User: The target, a STAS domain-containing protein from Betaproteobacteria, has this sequence: MHINAQQENGICRLQMEGELTIYHSLEIRDGLMGHLAANAEIELDLSGVTEMDTAGFQLLLAAKREGTRLGKAVRFVSHSQAALEVIDLYDMAAQFGDPLLLSARQ

The starting minibinder is: PSAVEIAEEILKEIENNDLSNEELREYLIKLDELAIETFDELFNVDPENFEDVDPEEESEDEKKLKRLLKKLKIISKPANKLLRKLRKNRKKSQ

Computed backbone of the complex, before any changes:
Amino acid sequence: MHINAQQENGICRLQMEGELTIYHSLEIRDGLMGHLAANAEIELDLSGVTEMDTAGFQLLLAAKREGTRLGKAVRFVSHSQAALEVIDLYDMAAQFGDPLLLSARQ
Amino acid sequence: PSAVEIAEEILKEIENNDLSNEELREYLIKLDELAIETFDELFNVDPENFEDVDPEEESEDEKKLKRLLKKLKIISKPANKLLRKLRKNRKKSQ
Repeated sequence: MHINAQQENGICRLQMEGELTIYHSLEIRDGLMGHLAANAEIELDLSGVTEMDTAGFQLLLAAKREGTRLGKAVRFVSHSQAALEVIDLYDMAAQFGDPLLLSARQ
Repeated sequence: PSAVEIAEEILKEIENNDLSNEELREYLIKLDELAIETFDELFNVDPENFEDVDPEEESEDEKKLKRLLKKLKIISKPANKLLRKLRKNRKKSQ
């Protein structure tokens, strides 16, 4: 699992590549937390995610909740097929609509 | 009962019973609810402890992160099993 950071126009774009799963959770948490501390606006690019499990999905949501708590913006900007499948299964199991579009509703 | 105990009971139910899609979704939602606080705690373990930590000793924050991760692995096991079953059932209905 790799997180590649690129800053442009005051926005930190994080490209996440590889397996977004429980087995990489501390590495993912450390990377996301570090970038949340350093940036006011983050775009998460999931186009390189090859596999996602329930823990990977929940880590993304927790990072977004932590961003909101800190007054920072976290947005999801691209999705791989693997990521979309999990998101879609959760939307069918959840009552809250699409959690990945909540940051766009403003 | 603790979140770990509930997750372990749900795992037994999944392994010992042939659950409907509705039951699978209900258990997935319950496991997600149990995990929310633990995932949030993961991001609230602040590395800003004033530590000149002996490299040979684990800090209290490191111990807490390990406990949280162990708890998440226990909850994630039945959650991932439920996700796999829902994937299979979606393919059958298609």

Where do they meet?

Advisor: Binder helices 2 and 4 lie across a largely helical face of the target, including I22 to M33, D53 to E66, and E85 to Y90. All structures and outcomes here are computed, with no laboratory measurement of binding. Each round is compared with the reference, the best design so far.

User: What do the substitutions L28M and L72F do? L28 rests against target Y90, and L72 grazes target I22.

Advisor: The calculation strongly disfavors them. M28 adds target A93, and F72 meets target I22, S25, A55 and L59. The ring may crowd the interface, but this round cannot separate the substitutions.

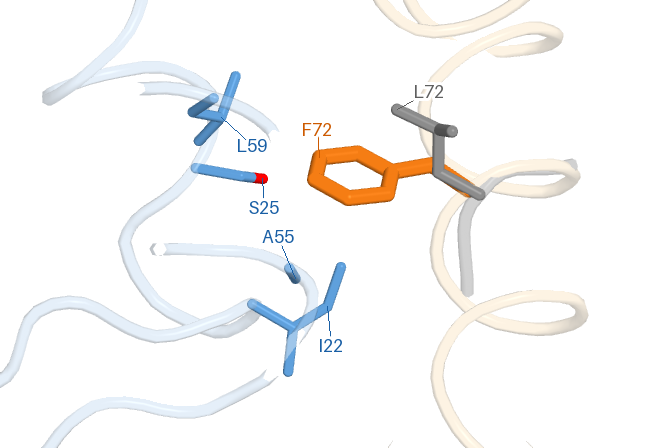
L72F beside target I22, S25, A55 and L59, with the old side chain gray, the new one orange and target residues blue. Each close-up shows one of several predicted models, with close polar atoms joined by dashes; the text goes by what most predictions agree on, which may be fewer bonds.

User: What about F43H with R87K? F43 nestles among target R29, M33, A62, A63 and E66, while R87 touches target L89 and forms a salt bridge with E85.

Advisor: These are predicted to be very harmful. The binder cannot be placed reliably, so its new contacts are unknown. Polar histidine may suit that largely nonpolar pocket poorly, though lysine could also contribute.

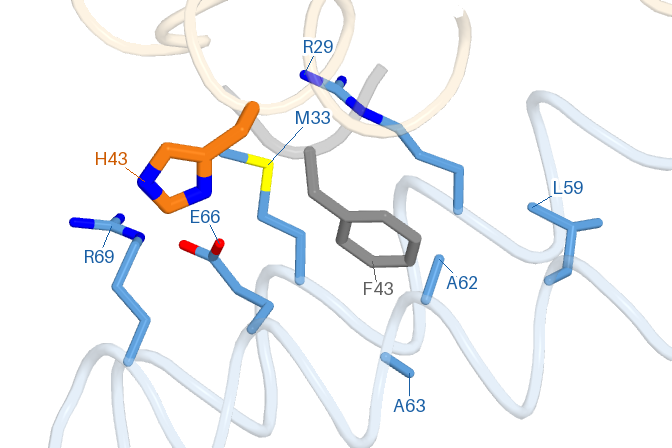
F43H, laid onto the earlier design's pose, near target R29, M33, A62, A63 and E66.

User: D40 forms a salt bridge with target R65. How does D40N fare?

Advisor: It is disfavored by the calculation. N40 only brushes target A62 and R65. The amide is similar in size but neutral, so the lost charge pairing is the likely cause.

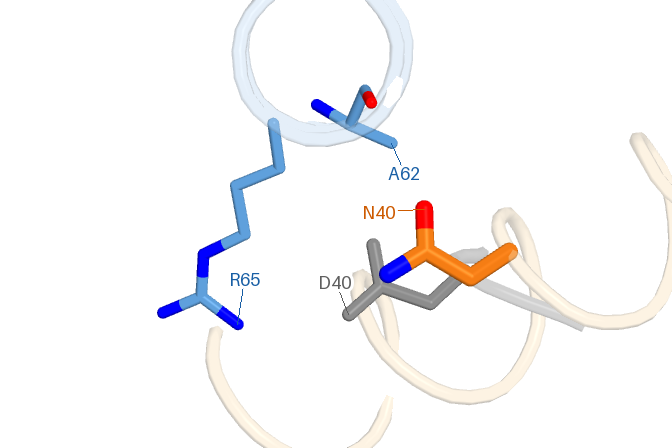
D40N near target A62 and R65.

User: And V45L with R87Y? The V45 backbone hydrogen-bonds to target R29, and R87 contacts target E85 and L89.

Advisor: The pair is predicted to be harmful. L45 keeps the backbone bond, while Y87 touches target E85 without a salt bridge and leaves L89. That loss may matter, though neither substitution is isolated.

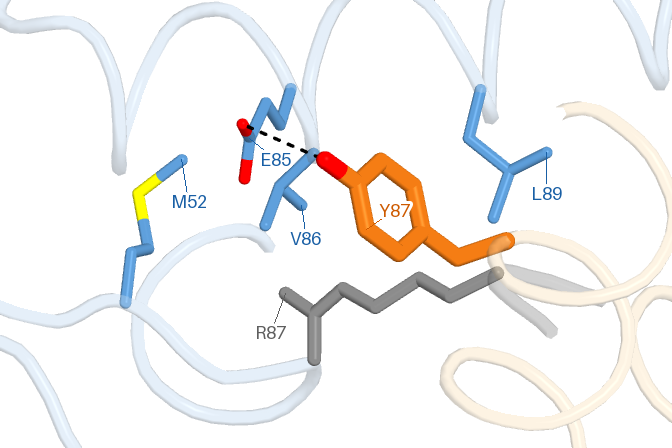
R87Y near target E85, V86 and L89.

User: Binder I29 has no consistent contact with the target. What happens with I29E?

Advisor: The calculation favors it, making it the new reference. E29 only skims target A93, so contacts do not explain the gain. Glutamate may simply suit an exposed position better.

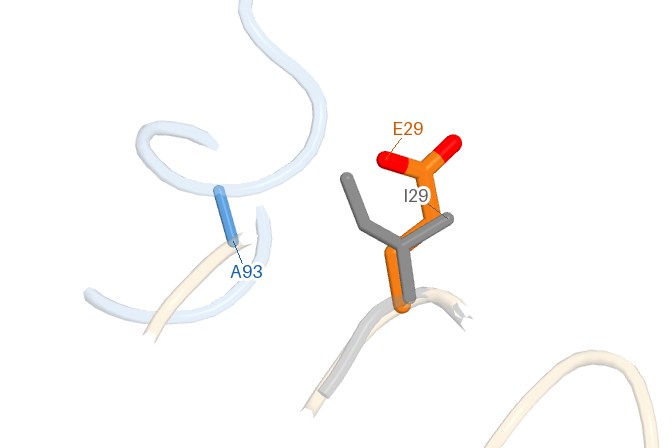
I29E near target A93.

User: What if D40N joins N44L? D40 pairs with target R65, and N44 lightly touches target E66 and R69.

Advisor: Together they are predicted to be harmful. N40 loses the salt bridge, and L44 finds no lasting partner. D40N was disfavored alone, so leucine's role is unclear.

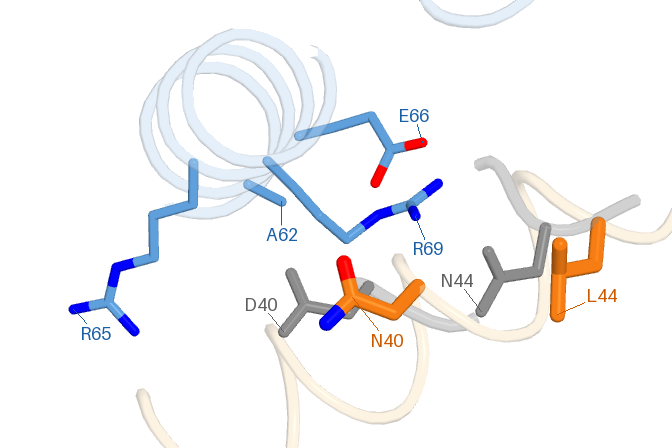
D40N and N44L near target A62, R65, E66 and R69.

User: How about R25V and F39Y? Binder R25 touches target A93, and F39 lies against target A55, Q58 and L59.

Advisor: This combination is disfavored by the calculation. V25 touches target A93 and F96, Y39 keeps the ring's partners, and binder R87 stops packing against target E85. These shifts offer no clear explanation.

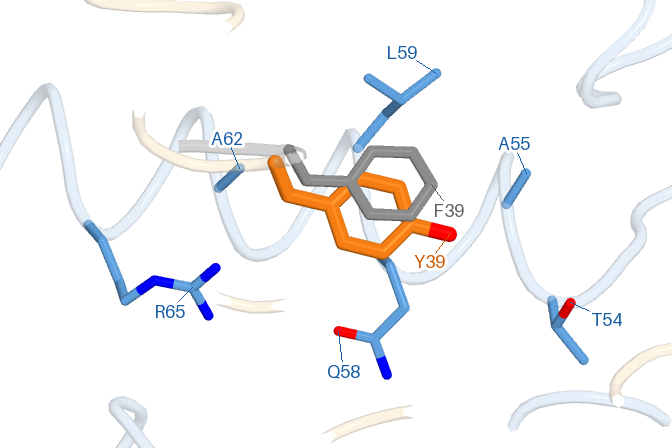
F39Y near target A55, Q58 and L59.

User: Binder L65 contacts target L26 and R29, and A79 contacts target T54. What comes of L65M with A79L?

Advisor: The predicted harm is large. Both keep their partners, but binder D32 loses its hydrogen bond and packing with target Y90. Extra bulk at 79 may displace the binder, though methionine could share responsibility.

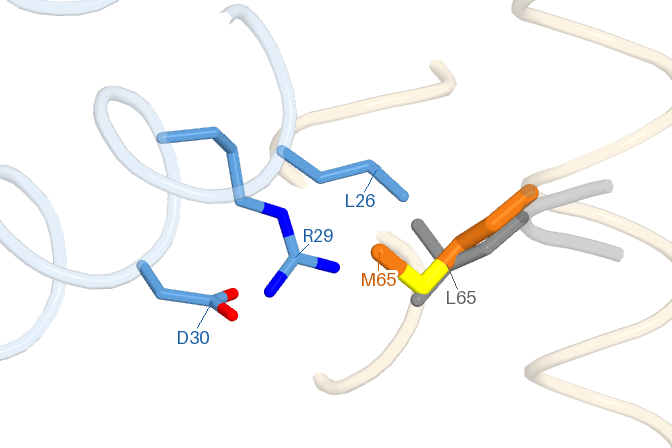
L65M near target L26, R29 and D30.

User: And R25H with L83I? Binder R25 meets target A93, while L83 sits against target T54, V86 and L89.

Advisor: The calculation disfavors them. H25 shifts to target M92, and I83 trades target V86 for Y90. Isoleucine's earlier branching may fit less well, but the effects cannot be separated.

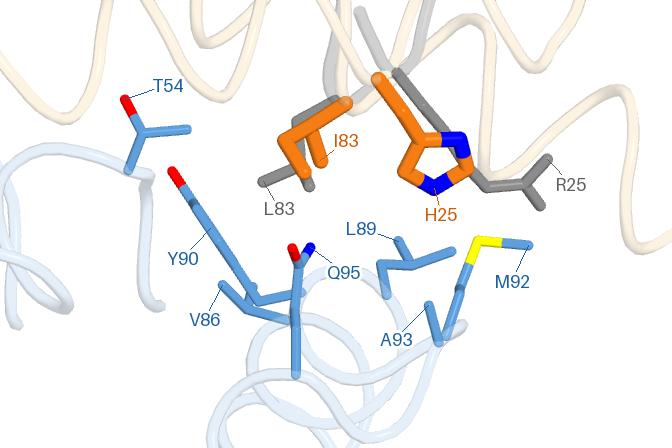
L83I and R25H near target T54, V86, L89, Y90, M92 and A93.

User: What about L28W and R90K? L28 touches target Y90, and binder R90 has a salt bridge to target D88 and leans on L89.

Advisor: They are predicted to be harmful. W28 adds target A93, but K90 loses both partners and merely grazes target M92. Lysine keeps the charge yet may lack the reach; the bulky tryptophan could also interfere.

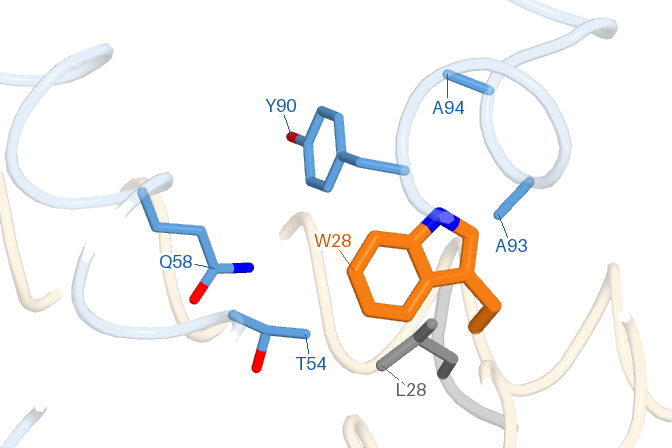
L28W near target Y90 and A93.

User: What does L72F do alone, replacing the leucine that brushes target I22?

Advisor: It is strongly disfavored by the calculation. F72 presses against target I22 and A55, while binder F39 loses its contact with A55. The rings may compete for space, and this substitution could account for the first round's result.

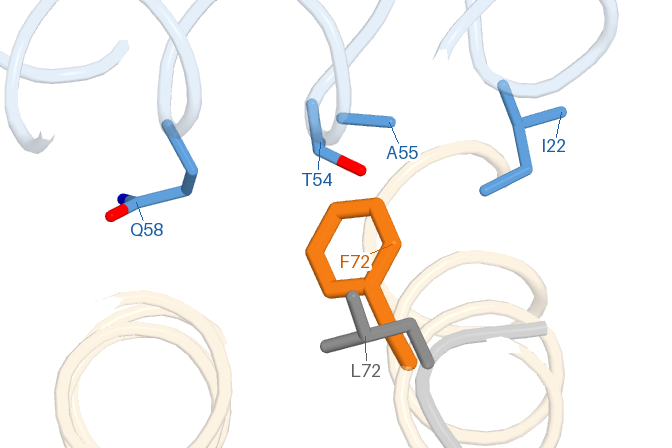
L72F near target I22, T54, A55 and Q58.

User: Suppose F39Y comes with L65E. F39 touches target A55, Q58 and L59, and binder L65 touches target L26 and R29.

Advisor: The pair is predicted to be harmless, with no real gain, so the reference stays. Y39 hydrogen-bonds to the backbone of target A55, and E65 forms a salt bridge with target R29. The cost of removing polar groups from water may offset these bonds.

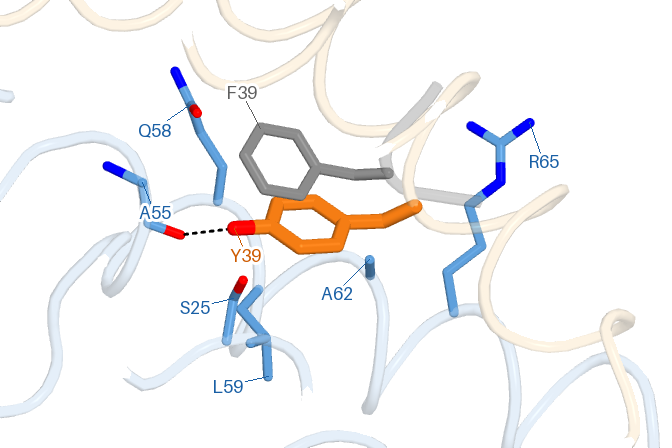
F39Y near target A55, Q58, L59 and A62.

User: D32 lies against target Q58 and hydrogen-bonds to target Y90. What does D32G do?

Advisor: The calculation disfavors it. G32 retains only a faint contact with target Q58. Losing the carboxylate probably matters, and glycine may also loosen the helix.

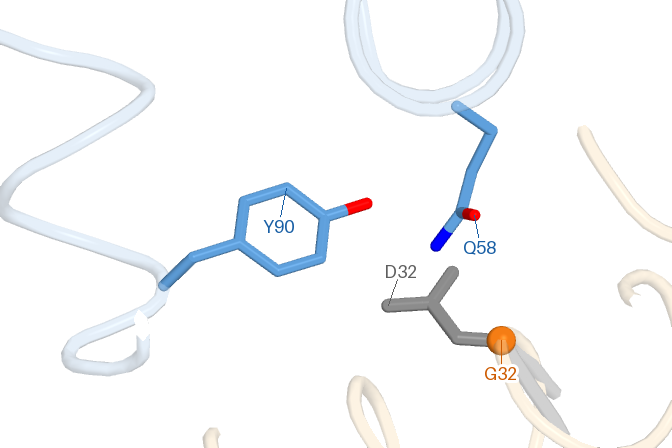
D32G near target Q58 and Y90.

User: How do L42M and L69N fare? The L42 backbone hydrogen-bonds to target R29, and binder L69 touches target L26.

Advisor: They are predicted to be helpful, and both join I29E in the reference. M42 keeps the backbone bond and reaches target L26, while N69 stays against L26 and hydrogen-bonds to target S25. Flexible nonpolar packing and a well-placed amide could each contribute.

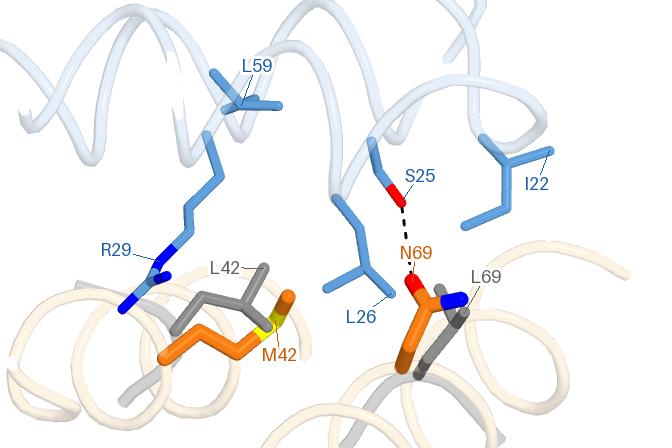
L42M and L69N near target S25, L26 and R29.

User: And N44Q with S76N? N44 grazes target R69, and S76 touches target I22.

Advisor: The calculation favors the pair, and both are carried forward. Q44 settles against target R69, while N76 hydrogen-bonds to target T54, Q58 and the A55 backbone. The longer side chains probably bring partners within reach, though neither is tested alone.

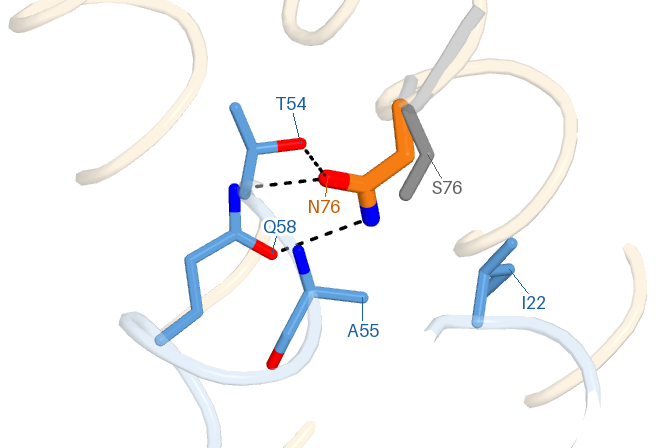
S76N near target I22, T54, A55 and Q58.

User: What about I36L and A79M? I36 contacts target Q58, L61 and R65, and A79 contacts target T54.

Advisor: These are predicted to be very harmful. L36 loses target R65, and M79 extends to target Q58, against which binder D32 and A35 no longer pack. As with A79L, crowding is plausible but is not isolated.

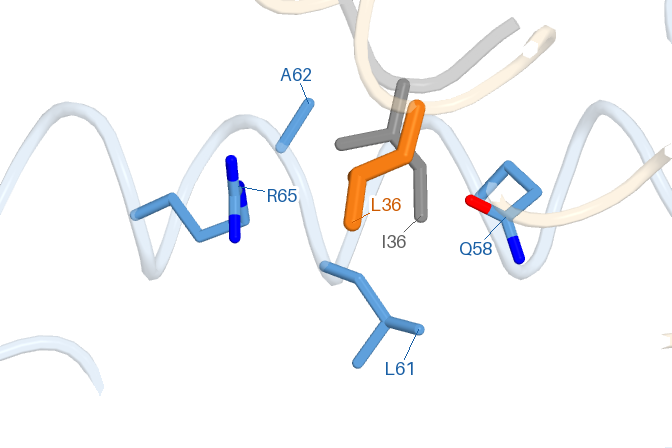
I36L near target Q58, L61, A62 and R65.

User: And L28F with F43M? L28 touches target Y90, while F43 sits among target R29, M33, L36, A62, A63 and E66.

Advisor: The calculation strongly disfavors them. F28 adds target T54 and F57, M43 loses target L36, and binder D32 loses its contacts with target Y90. A ring at 28 may intrude, or methionine may fill the pocket less well.

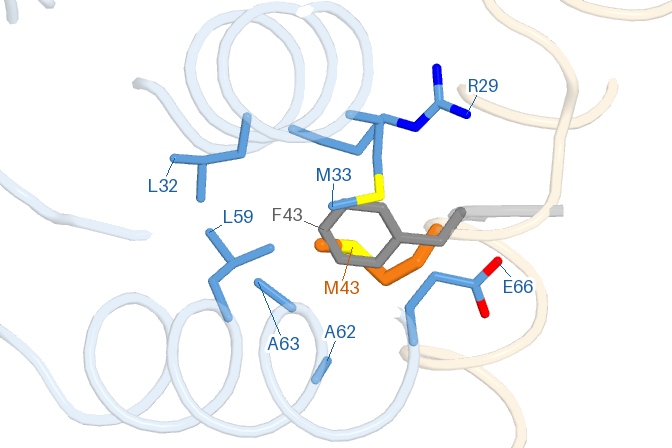
F43M near target R29, M33, A62, A63 and E66.

User: Which design comes out best overall?

Advisor: The one carrying I29E, L42M, N44Q, L69N and S76N, which is strongly favored over the start and has a confidently predicted interface: PSAVEIAEEILKEIENNDLSNEELREYLEKLDELAIETFDEMFQVDPENFEDVDPEEESEDEKKLKRLNKKLKIINKPANKLLRKLRKNRKKSQ

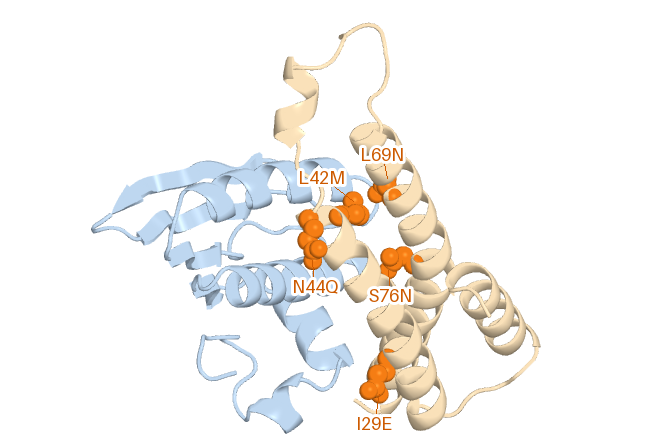
The final complex, with the target pale blue, the binder pale orange and the side chains that differ from the start as orange spheres.

User: So what does this target want from a binder?

Advisor: The predictions favor a nonpolar core bordered by matched polar groups. Binder F39 and F43 cover the surface around target L59, A62 and M33, with tyrosine tolerated at 39 in one pairing. Binder L28 and L83 rest against target Y90.

Single substitutions support aspartate at binder 32, facing target Q58 and Y90, and at 40, facing target R65. They also favor glutamate over isoleucine at 29. Paired substitutions suggest methionine at 42, glutamine at 44, and asparagine at 69 and 76, where the amides reach target S25, T54 and Q58. With similar uncertainty, they support keeping arginine at 87 and 90, opposite target E85 and D88.

The clearest things to avoid are phenylalanine at binder 72 and losing the carboxylates at 32 or 40. Larger side chains at 28 or 79 and replacements for F43 are also suspect, although they appear only in combinations. In these predictions, added bulk often makes new contacts while disturbing those already in place.